Client: The target is a bacterial DUF2249 domain-containing protein, with this sequence: MNFQKPTGAIYDVRRLPSERKQSAVLSMFDGLRPSQTFTVVLDFDPDKLKRQFEAFFAGEHIWVCLKPGPPEWLIEIARPQSAR

The starting binder is a nanobody, numbered sequentially along its chain: QLQLVESGGGLVQAGGSMRLSCAASGTGSIFYMGWHRQAPGKQRELVARIGSGSTSYDDSVKGRFTISRDNTKNTVYLQMNSLKVEDTAVYYCAALAGGLIGGRYSVDDYWGQGTQVTVSS

Computed backbone of the complex, before any changes:
Amino acid sequence: MNFQKPTGAIYDVRRLPSERKQSAVLSMFDGLRPSQTFTVVLDFDPDKLKRQFEAFFAGEHIWVCLKPGPPEWLIEIARPQSAR
Amino acid sequence: QLQLVESGGGLVQAGGSMRLSCAASGTGSIFYMGWHRQAPGKQRELVARIGSGSTSYDDSVKGRFTISRDNTKNTVYLQMNSLKVEDTAVYYCAALAGGLIGGRYSVDDYWGQGTQVTVSS
């Protein structure tokens, strides 16, 4: 079966209360299976969140900044095909 | 909000075993806990992680190291078997946890002060 990137899942956390934005991104990532991806629209600097992914999910995530902010960042987050 | 205290490090001969402990205290909901290590002249690296019903290990320690968690004591362990000289490092406990900081919920990473593990040939 050919690798297929899941289509079009864009999640806009700007609508969430500030206290739920980071945990929502982590929850979406926790639900990803190998080769799956999603894109988030953030209204906060993602640097802290990016460092948390590097610290806790080294080798288990892909992080691509599609649009740097401010005022909004578009970040693609994925699990690689060989994720454990 | 969360404090992590490592224990159990020391000197061990190659081929030996050692168990590290990390006790978490304070407030917050822990999503993940893990062990990192920093060998002389190298950057800190993730060794093992536990959370969300799963564990993950760096390839260099698979089959030799086991991470486990005792939720009743809020404690994480790293059982290290078949130790090699290359395992010599300062080992750090880390946690990713959510909780209130100044009345606002935040998700933060927390780190212990580290415990030295020295494997002699």

Consultant: Every structure here, and every gain, loss or unchanged result, is a computational estimate rather than a measurement.

Client: Is binding to the target preserved with the swap R49E, in CDR2?

Consultant: No, predicted binding is greatly reduced. The binder's Arg49 forms a salt bridge with the target's Glu60, hydrogen-bonds to the backbone of its Phe56, and lies against both Phe56 and Phe57. With glutamate, no reliable bound arrangement emerges. Losing those interactions probably matters, and repulsion from Glu60 may add to the cost. The starting sequence remains the working design.

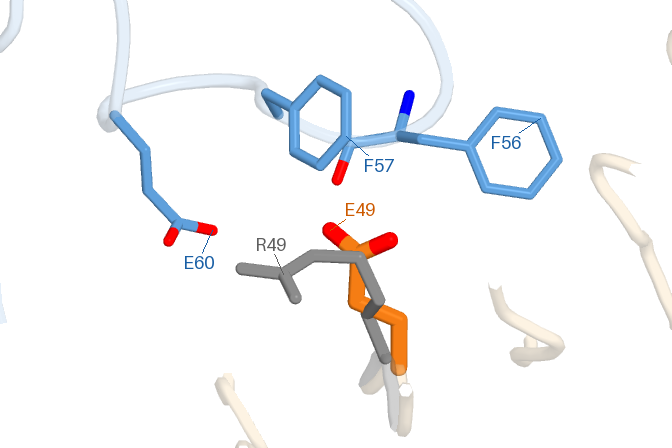
R49E laid onto the earlier design's pose, with the old side chain gray, the new one orange, and target Phe56, Phe57 and Glu60 blue. The close-ups each come from a single predicted structure, whose polar contacts are dashed; the description keeps to bonds found in a majority of the models.

Client: Does the design with Y105M, in CDR3, still hold onto the target as well as before?

Consultant: Yes, about as well in the predictions. Methionine rests against the target's Glu19 as tyrosine does, suggesting that this contact needs no aromatic ring. The backbone of binder Val107 loses its hydrogen bond to target Gln52 at no evident cost. With nothing gained, Tyr105 stays.

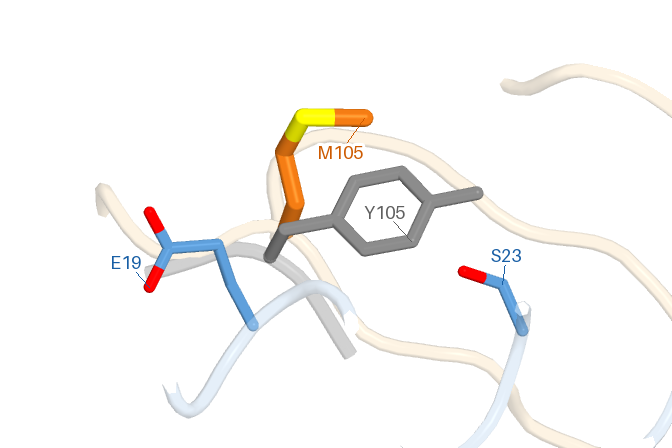
Y105M beside the target's Glu19 and Ser23.

Client: Does L96Q, also in CDR3, leave less affinity than the working design has?

Consultant: Yes, far less is predicted. The binder's Leu96 nestles against target Leu26, Gln52 and Phe56, and the glutamine design cannot be placed with confidence. A polar amide is probably a poor match for this largely oily patch.

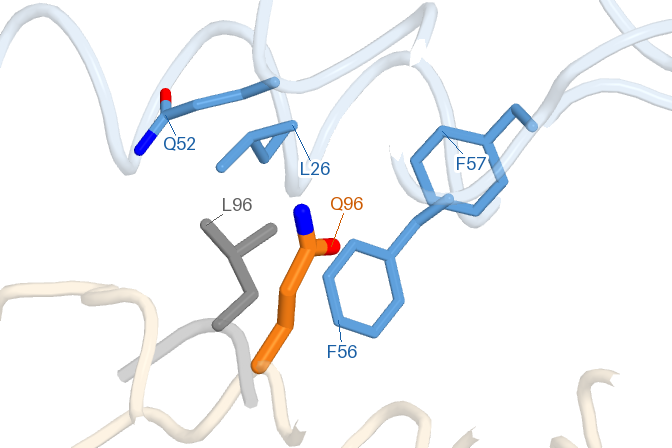
L96Q among target Leu26, Gln52, Phe56 and Phe57.

Client: Does S56V, in CDR2, reduce how well the binder holds on?

Consultant: Yes, the modelled hold is reduced. The binder's Ser56 hydrogen-bonds to target Glu60, whereas valine, lacking a hydroxyl, only touches it. In the binder's framework, His36 also loses its hydrogen bond to the backbone of target Ala55, and Leu46 parts from target Phe56. The cost may lie partly in those indirect losses.

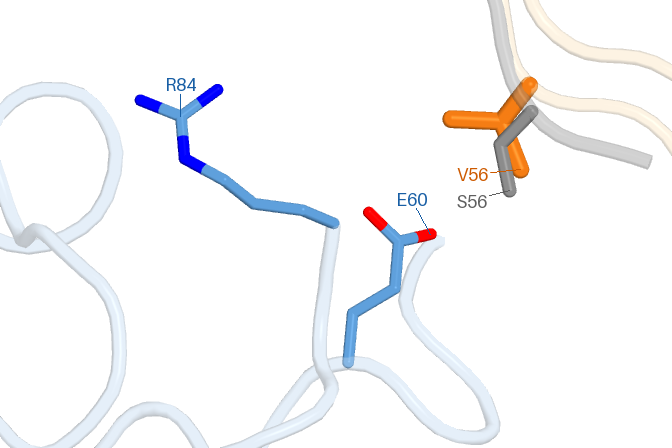
S56V with the target's Glu60 and Arg84.

Client: Is it true, as my colleague thinks, that the S56H design binds more poorly than the working design?

Consultant: No, predicted binding is comparable. Histidine keeps the hydrogen bond to target Glu60 and also leans against that residue. There seems to be room for a larger polar side chain, but it brings no advantage, so the binder keeps Ser56.

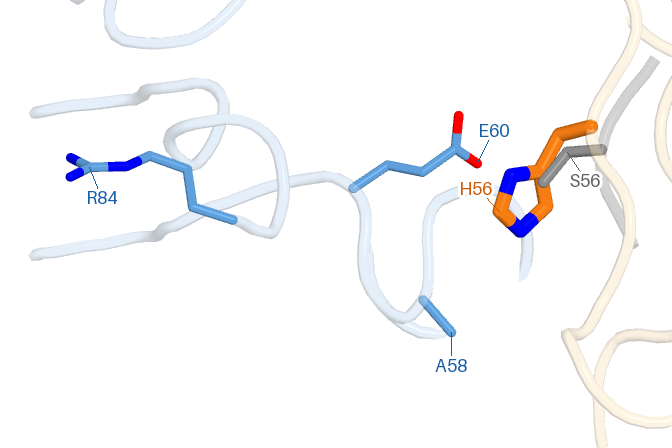
S56H near target Ala58, Glu60 and Arg84.

Client: Is binding preserved in the R49G design?

Consultant: No, it is predicted to fall sharply. Glycine has no side chain to reach the target's Glu60 or cover its Phe56 and Phe57, and no convincing complex emerges. Since glycine adds no negative charge, simply removing arginine appears enough to do the damage.

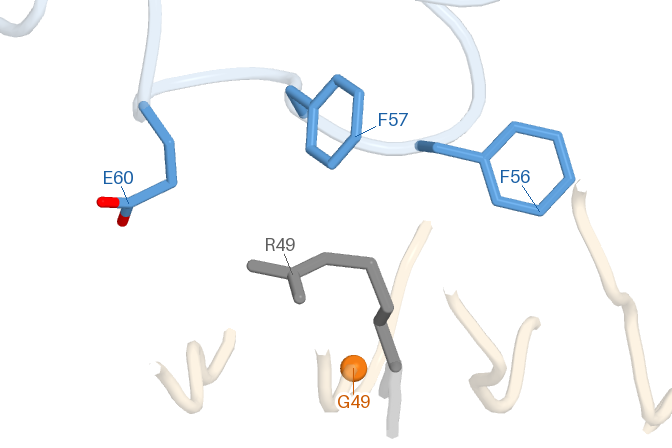
R49G facing target Phe56, Phe57 and Glu60.

Client: With Y32I, in CDR1, does the binder hold on as well as before?

Consultant: No, it is expected to hold on less well. The binder's Tyr32 hydrogen-bonds to target Asp30 and sits against Phe57. Isoleucine touches both target Phe56 and Phe57 but cannot make that bond, and binder Ser52 loses its own bond to Asp30. Binder Trp111 also leaves target Ala55. Hydrophobic contact apparently does not make up for leaving Asp30 without these partners.

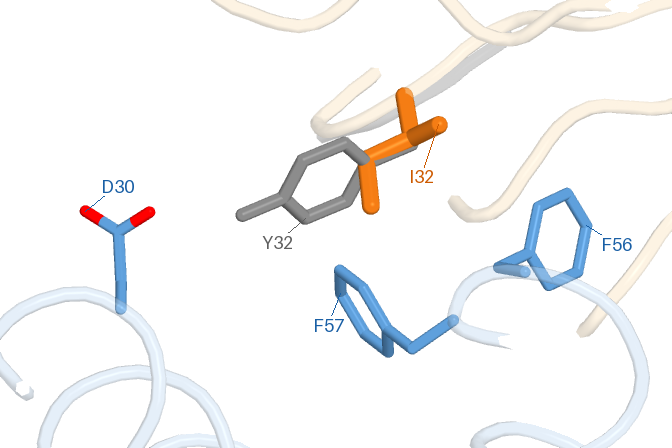
Y32I alongside the target's Asp30, Phe56 and Phe57.

Client: Does the L96Y design retain less affinity than the working design?

Consultant: Yes, its computed affinity is much lower. Tyrosine keeps leucine's contacts with target Leu26, Gln52 and Phe56, reaches Phe57 and hydrogen-bonds to Gln52. Binder Phe31 gains contact with target Leu26, and binder Asp108 a hydrogen bond to Gln52. However, binder Tyr105 leaves target Glu19, and binder Val107 loses its backbone bond to Gln52. The added contacts don't explain so large a drop, though the bulky ring may displace the rest of CDR3.

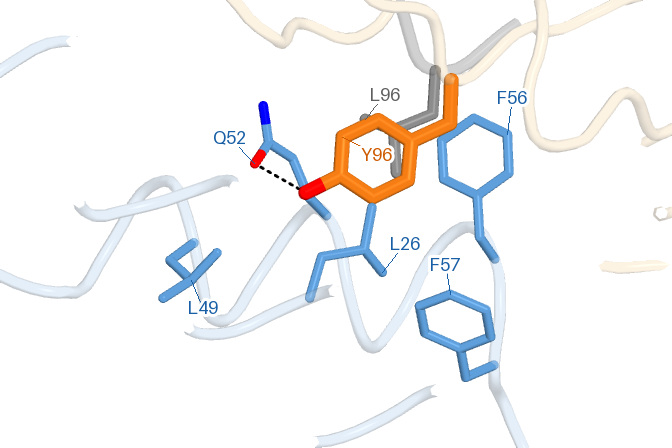
L96Y among target Leu26, Leu49, Gln52, Phe56 and Phe57.

Client: Does Y57L, in CDR2, loosen the binder's hold?

Consultant: No, the predicted hold is essentially unaffected. Neither tyrosine nor leucine makes a lasting contact with the target from this position, which probably explains the indifference. The swap is not carried forward.

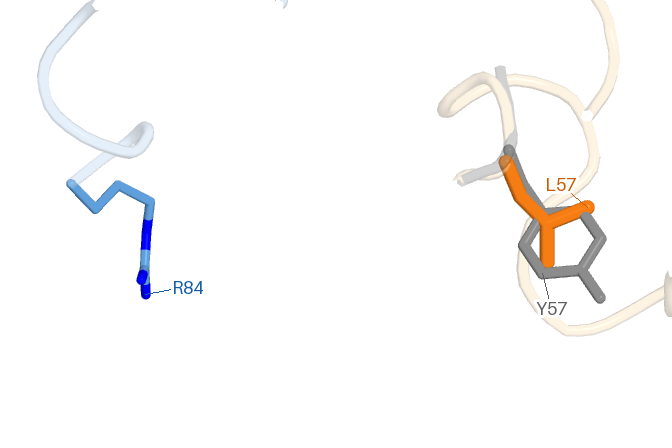
Y57L shown with the target's Arg84.

Client: My colleague thinks V107I, in CDR3, gives poorer binding than the working design. Is that so?

Consultant: No, it is predicted to bind more strongly. The binder's Val107 lies against the target's helical residues Gln22, Ser23 and Leu26, while its backbone hydrogen-bonds to target Lys48 and Gln52. Isoleucine keeps all of this and adds a backbone bond to Gln22. Its extra carbon may fill the space better and settle the loop against the helix. V107I joins the working design.

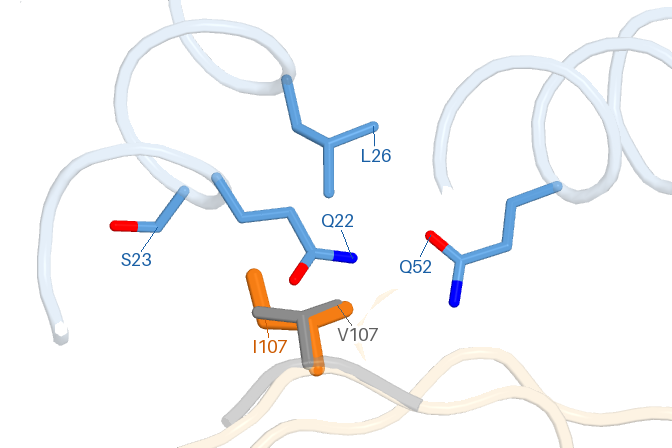
V107I against target Gln22, Ser23, Leu26 and Gln52.

Client: Is binding preserved when L96F is added to that design?

Consultant: No, modelled binding is much weaker. Leucine fits against target Leu26, Gln52 and Phe56, but phenylalanine leaves the binder without a dependable placement. Both are hydrophobic, so the likely trouble is the size and flat shape of the ring.

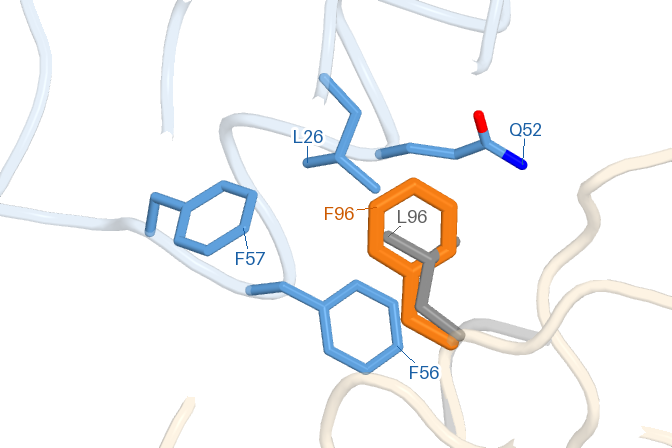
L96F with the target's Leu26, Gln52, Phe56 and Phe57.

Client: Does the R49I design hold onto the target as well as before?

Consultant: No, its predicted hold is far weaker. Isoleucine still touches target Phe56, but gives up arginine's bond to that backbone, its contact with Phe57 and its salt bridge with Glu60. Binder Ser56 gains packing against Glu60, while binder Leu46 and Ser52 lose their links to target Phe56 and Asp30, respectively. A hydrophobic side chain seems to do only part of arginine's job.

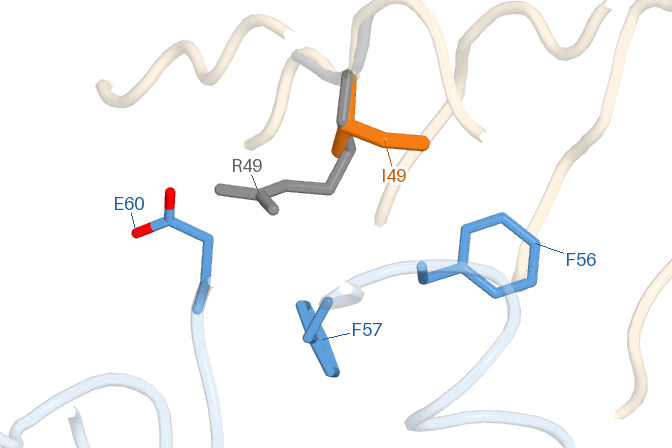
R49I beside target Phe56, Phe57 and Glu60.

Client: Does S56R leave less affinity than the working design has?

Consultant: Yes, less is predicted. Arginine replaces serine's hydrogen bond to target Glu60 with a salt bridge and packing, but binder Leu46 loses touch with target Phe56 and Ala58. Valine at this position also disturbs Leu46, so a shift in framework packing may outweigh the attractive charge pair.

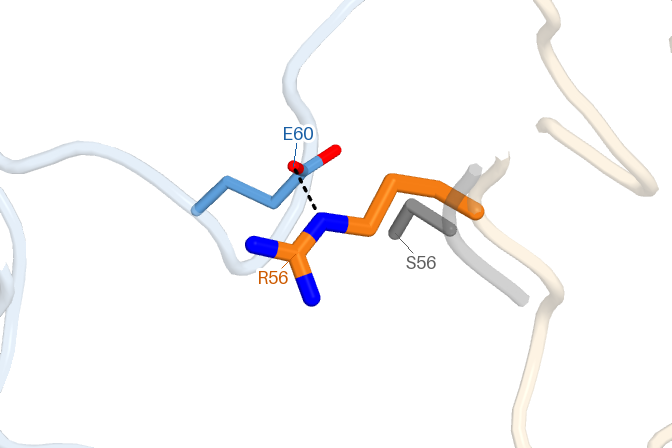
S56R next to the target's Glu60.

Client: Does D108W, in CDR3, weaken the hold on the target?

Consultant: Yes, the computed hold is greatly weakened. The binder's Asp108 forms a salt bridge with target Lys48, and with tryptophan no trustworthy bound structure appears. The swap removes a charge and adds considerable bulk, and either could be responsible.

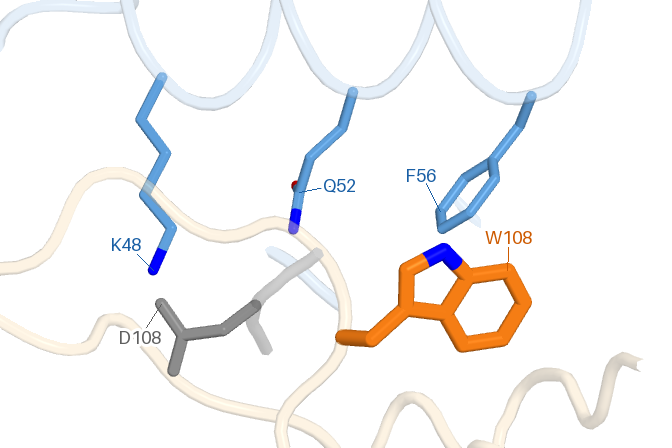
D108W near target Lys48, Gln52 and Phe56.

Client: Would you agree with my colleague that the Y32H design binds more poorly than the working design?

Consultant: No, stronger binding is predicted. Histidine keeps the hydrogen bond to target Asp30 and the contact with Phe57, though not the contact tyrosine makes with target Phe56 in the working design. Binder Arg49 loses its bond to the Phe56 backbone, and binder Ser56 now touches target Glu60 without hydrogen-bonding. A smaller ring that still partners Asp30 may fit more comfortably, but the contacts alone don't explain the gain. Y32H is carried forward with V107I.

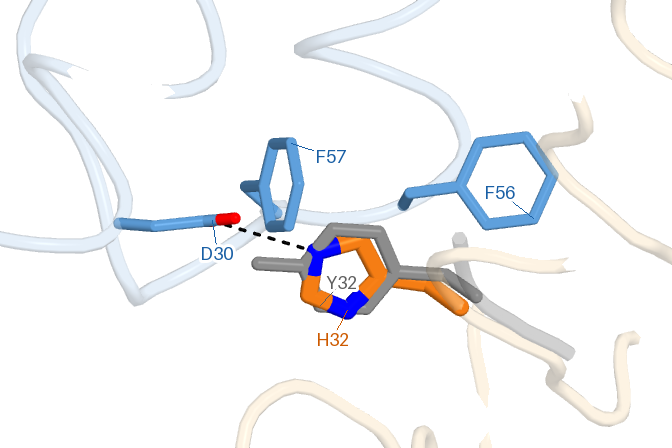
Y32H facing the target's Asp30, Phe56 and Phe57.

Client: Is binding preserved with R49Y in this new working design?

Consultant: No, it drops steeply in the predictions. The binder's Arg49 still lies against target Phe57 and pairs with Glu60, whereas the tyrosine design finds no clear seat on the target. An aromatic ring could offer packing, but presumably cannot reproduce arginine's flexible reach and charged tip.

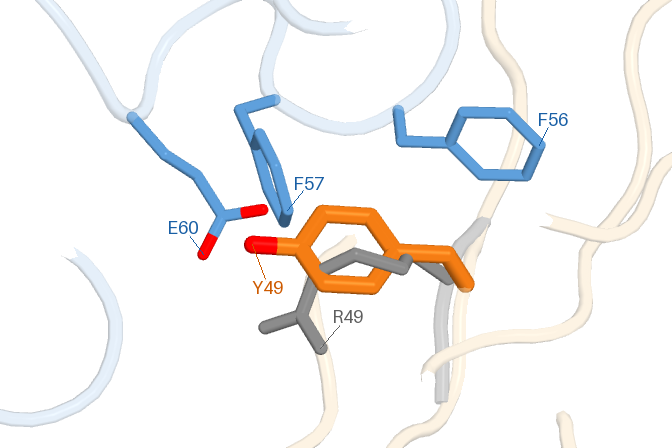
R49Y laid onto the earlier design's pose, with target Phe56, Phe57 and Glu60.

Client: Does the binder hold on as well with D109E, in CDR3?

Consultant: Yes, it is expected to hold about as well. The binder's Asp109 hydrogen-bonds to target Gln52 and touches Phe56. The longer glutamate rests against both without the bond, and binder Trp111 loses contact with target Ala55. Those details seem to matter little on balance, and the working design keeps Asp109.

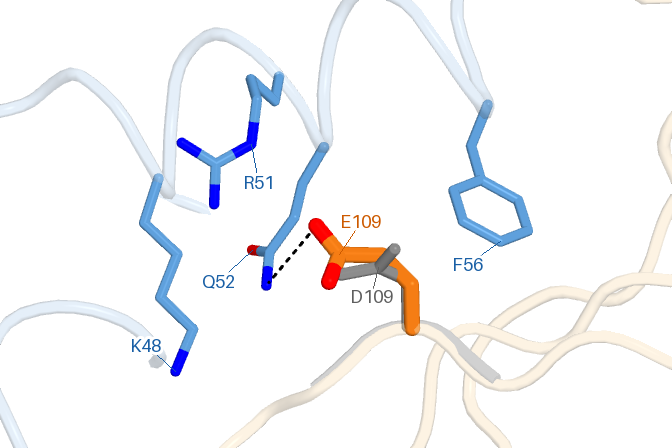
D109E among target Lys48, Arg51, Gln52 and Phe56.

Client: Does the R49K design retain less affinity than the working design?

Consultant: Yes, far less by the computed estimate. Lysine keeps the positive charge, yet yields no reliable complex. Arginine's broad, flat guanidinium group can pair with an acid while lying against a ring, so it may engage target Glu60 and Phe57 together in a way lysine's small amino group cannot.

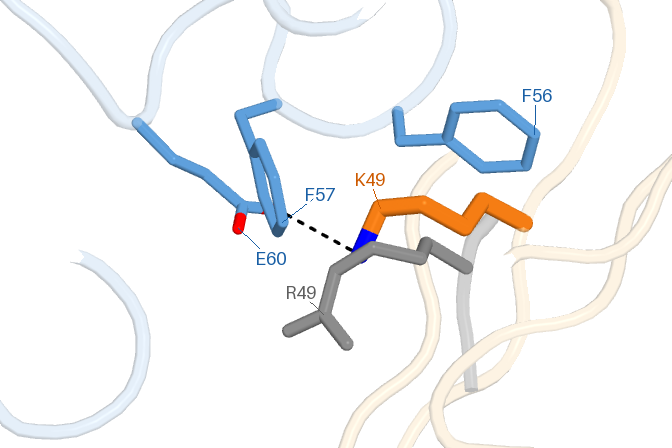
R49K alongside the target's Phe56, Phe57 and Glu60.

Client: Does L96H reduce the binder's hold?

Consultant: Yes, the predicted hold is much reduced. Leucine's contacts with target Leu26, Gln52 and Phe56 give way to an uncertain placement. Histidine is both polar and ring-shaped, so it may combine the apparent drawbacks of glutamine and phenylalanine here.

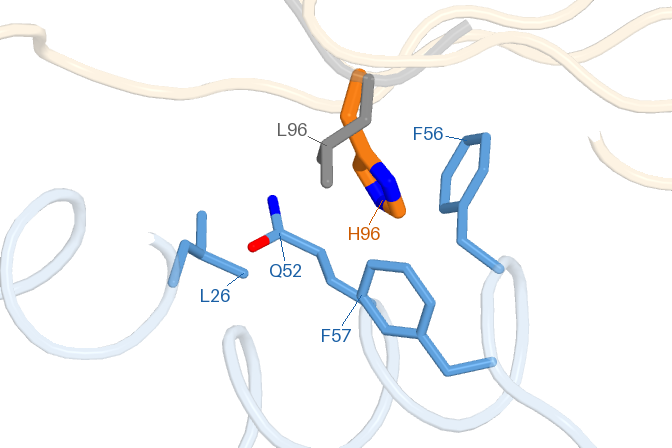
L96H laid onto the earlier design's pose, with target Leu26, Gln52, Phe56 and Phe57.

Client: Which design comes out best overall?

Consultant: The one carrying V107I and Y32H. It is predicted to bind far better than the starting nanobody, with moderate confidence in the modelled interface. Its sequence is: QLQLVESGGGLVQAGGSMRLSCAASGTGSIFHMGWHRQAPGKQRELVARIGSGSTSYDDSVKGRFTISRDNTKNTVYLQMNSLKVEDTAVYYCAALAGGLIGGRYSIDDYWGQGTQVTVSS

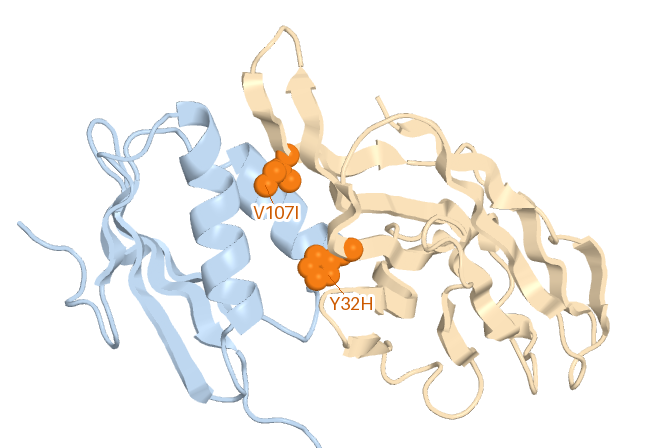
The whole final complex, with the target pale blue, the binder pale orange, and the side chains changed by Y32H and V107I as orange spheres.

Client: What does this target want from a binder?

Consultant: The predictions favor covering the target's Leu26, Phe56 and Phe57 while giving the nearby Asp30, Lys48, Gln52 and Glu60 polar partners.

On the binder, they most clearly favor arginine at 49, to bridge target Phe57 and Glu60, and leucine at 96, to fit against target Leu26, Gln52 and Phe56. Every replacement tried at either position fares far worse. They also favor aspartate over tryptophan at 108, opposite target Lys48. The gains come from modest changes: the slightly larger branched isoleucine at 107, and at 32 the compact histidine, which still hydrogen-bonds to target Asp30.

Binder positions 57, 105 and 109 each tolerate the one swap tried, and 56 accepts serine or histidine. The predictions argue against valine or arginine at 56, a purely hydrophobic isoleucine at 32, polar or aromatic side chains at 96, and replacing Arg49, even with a residue of the same charge.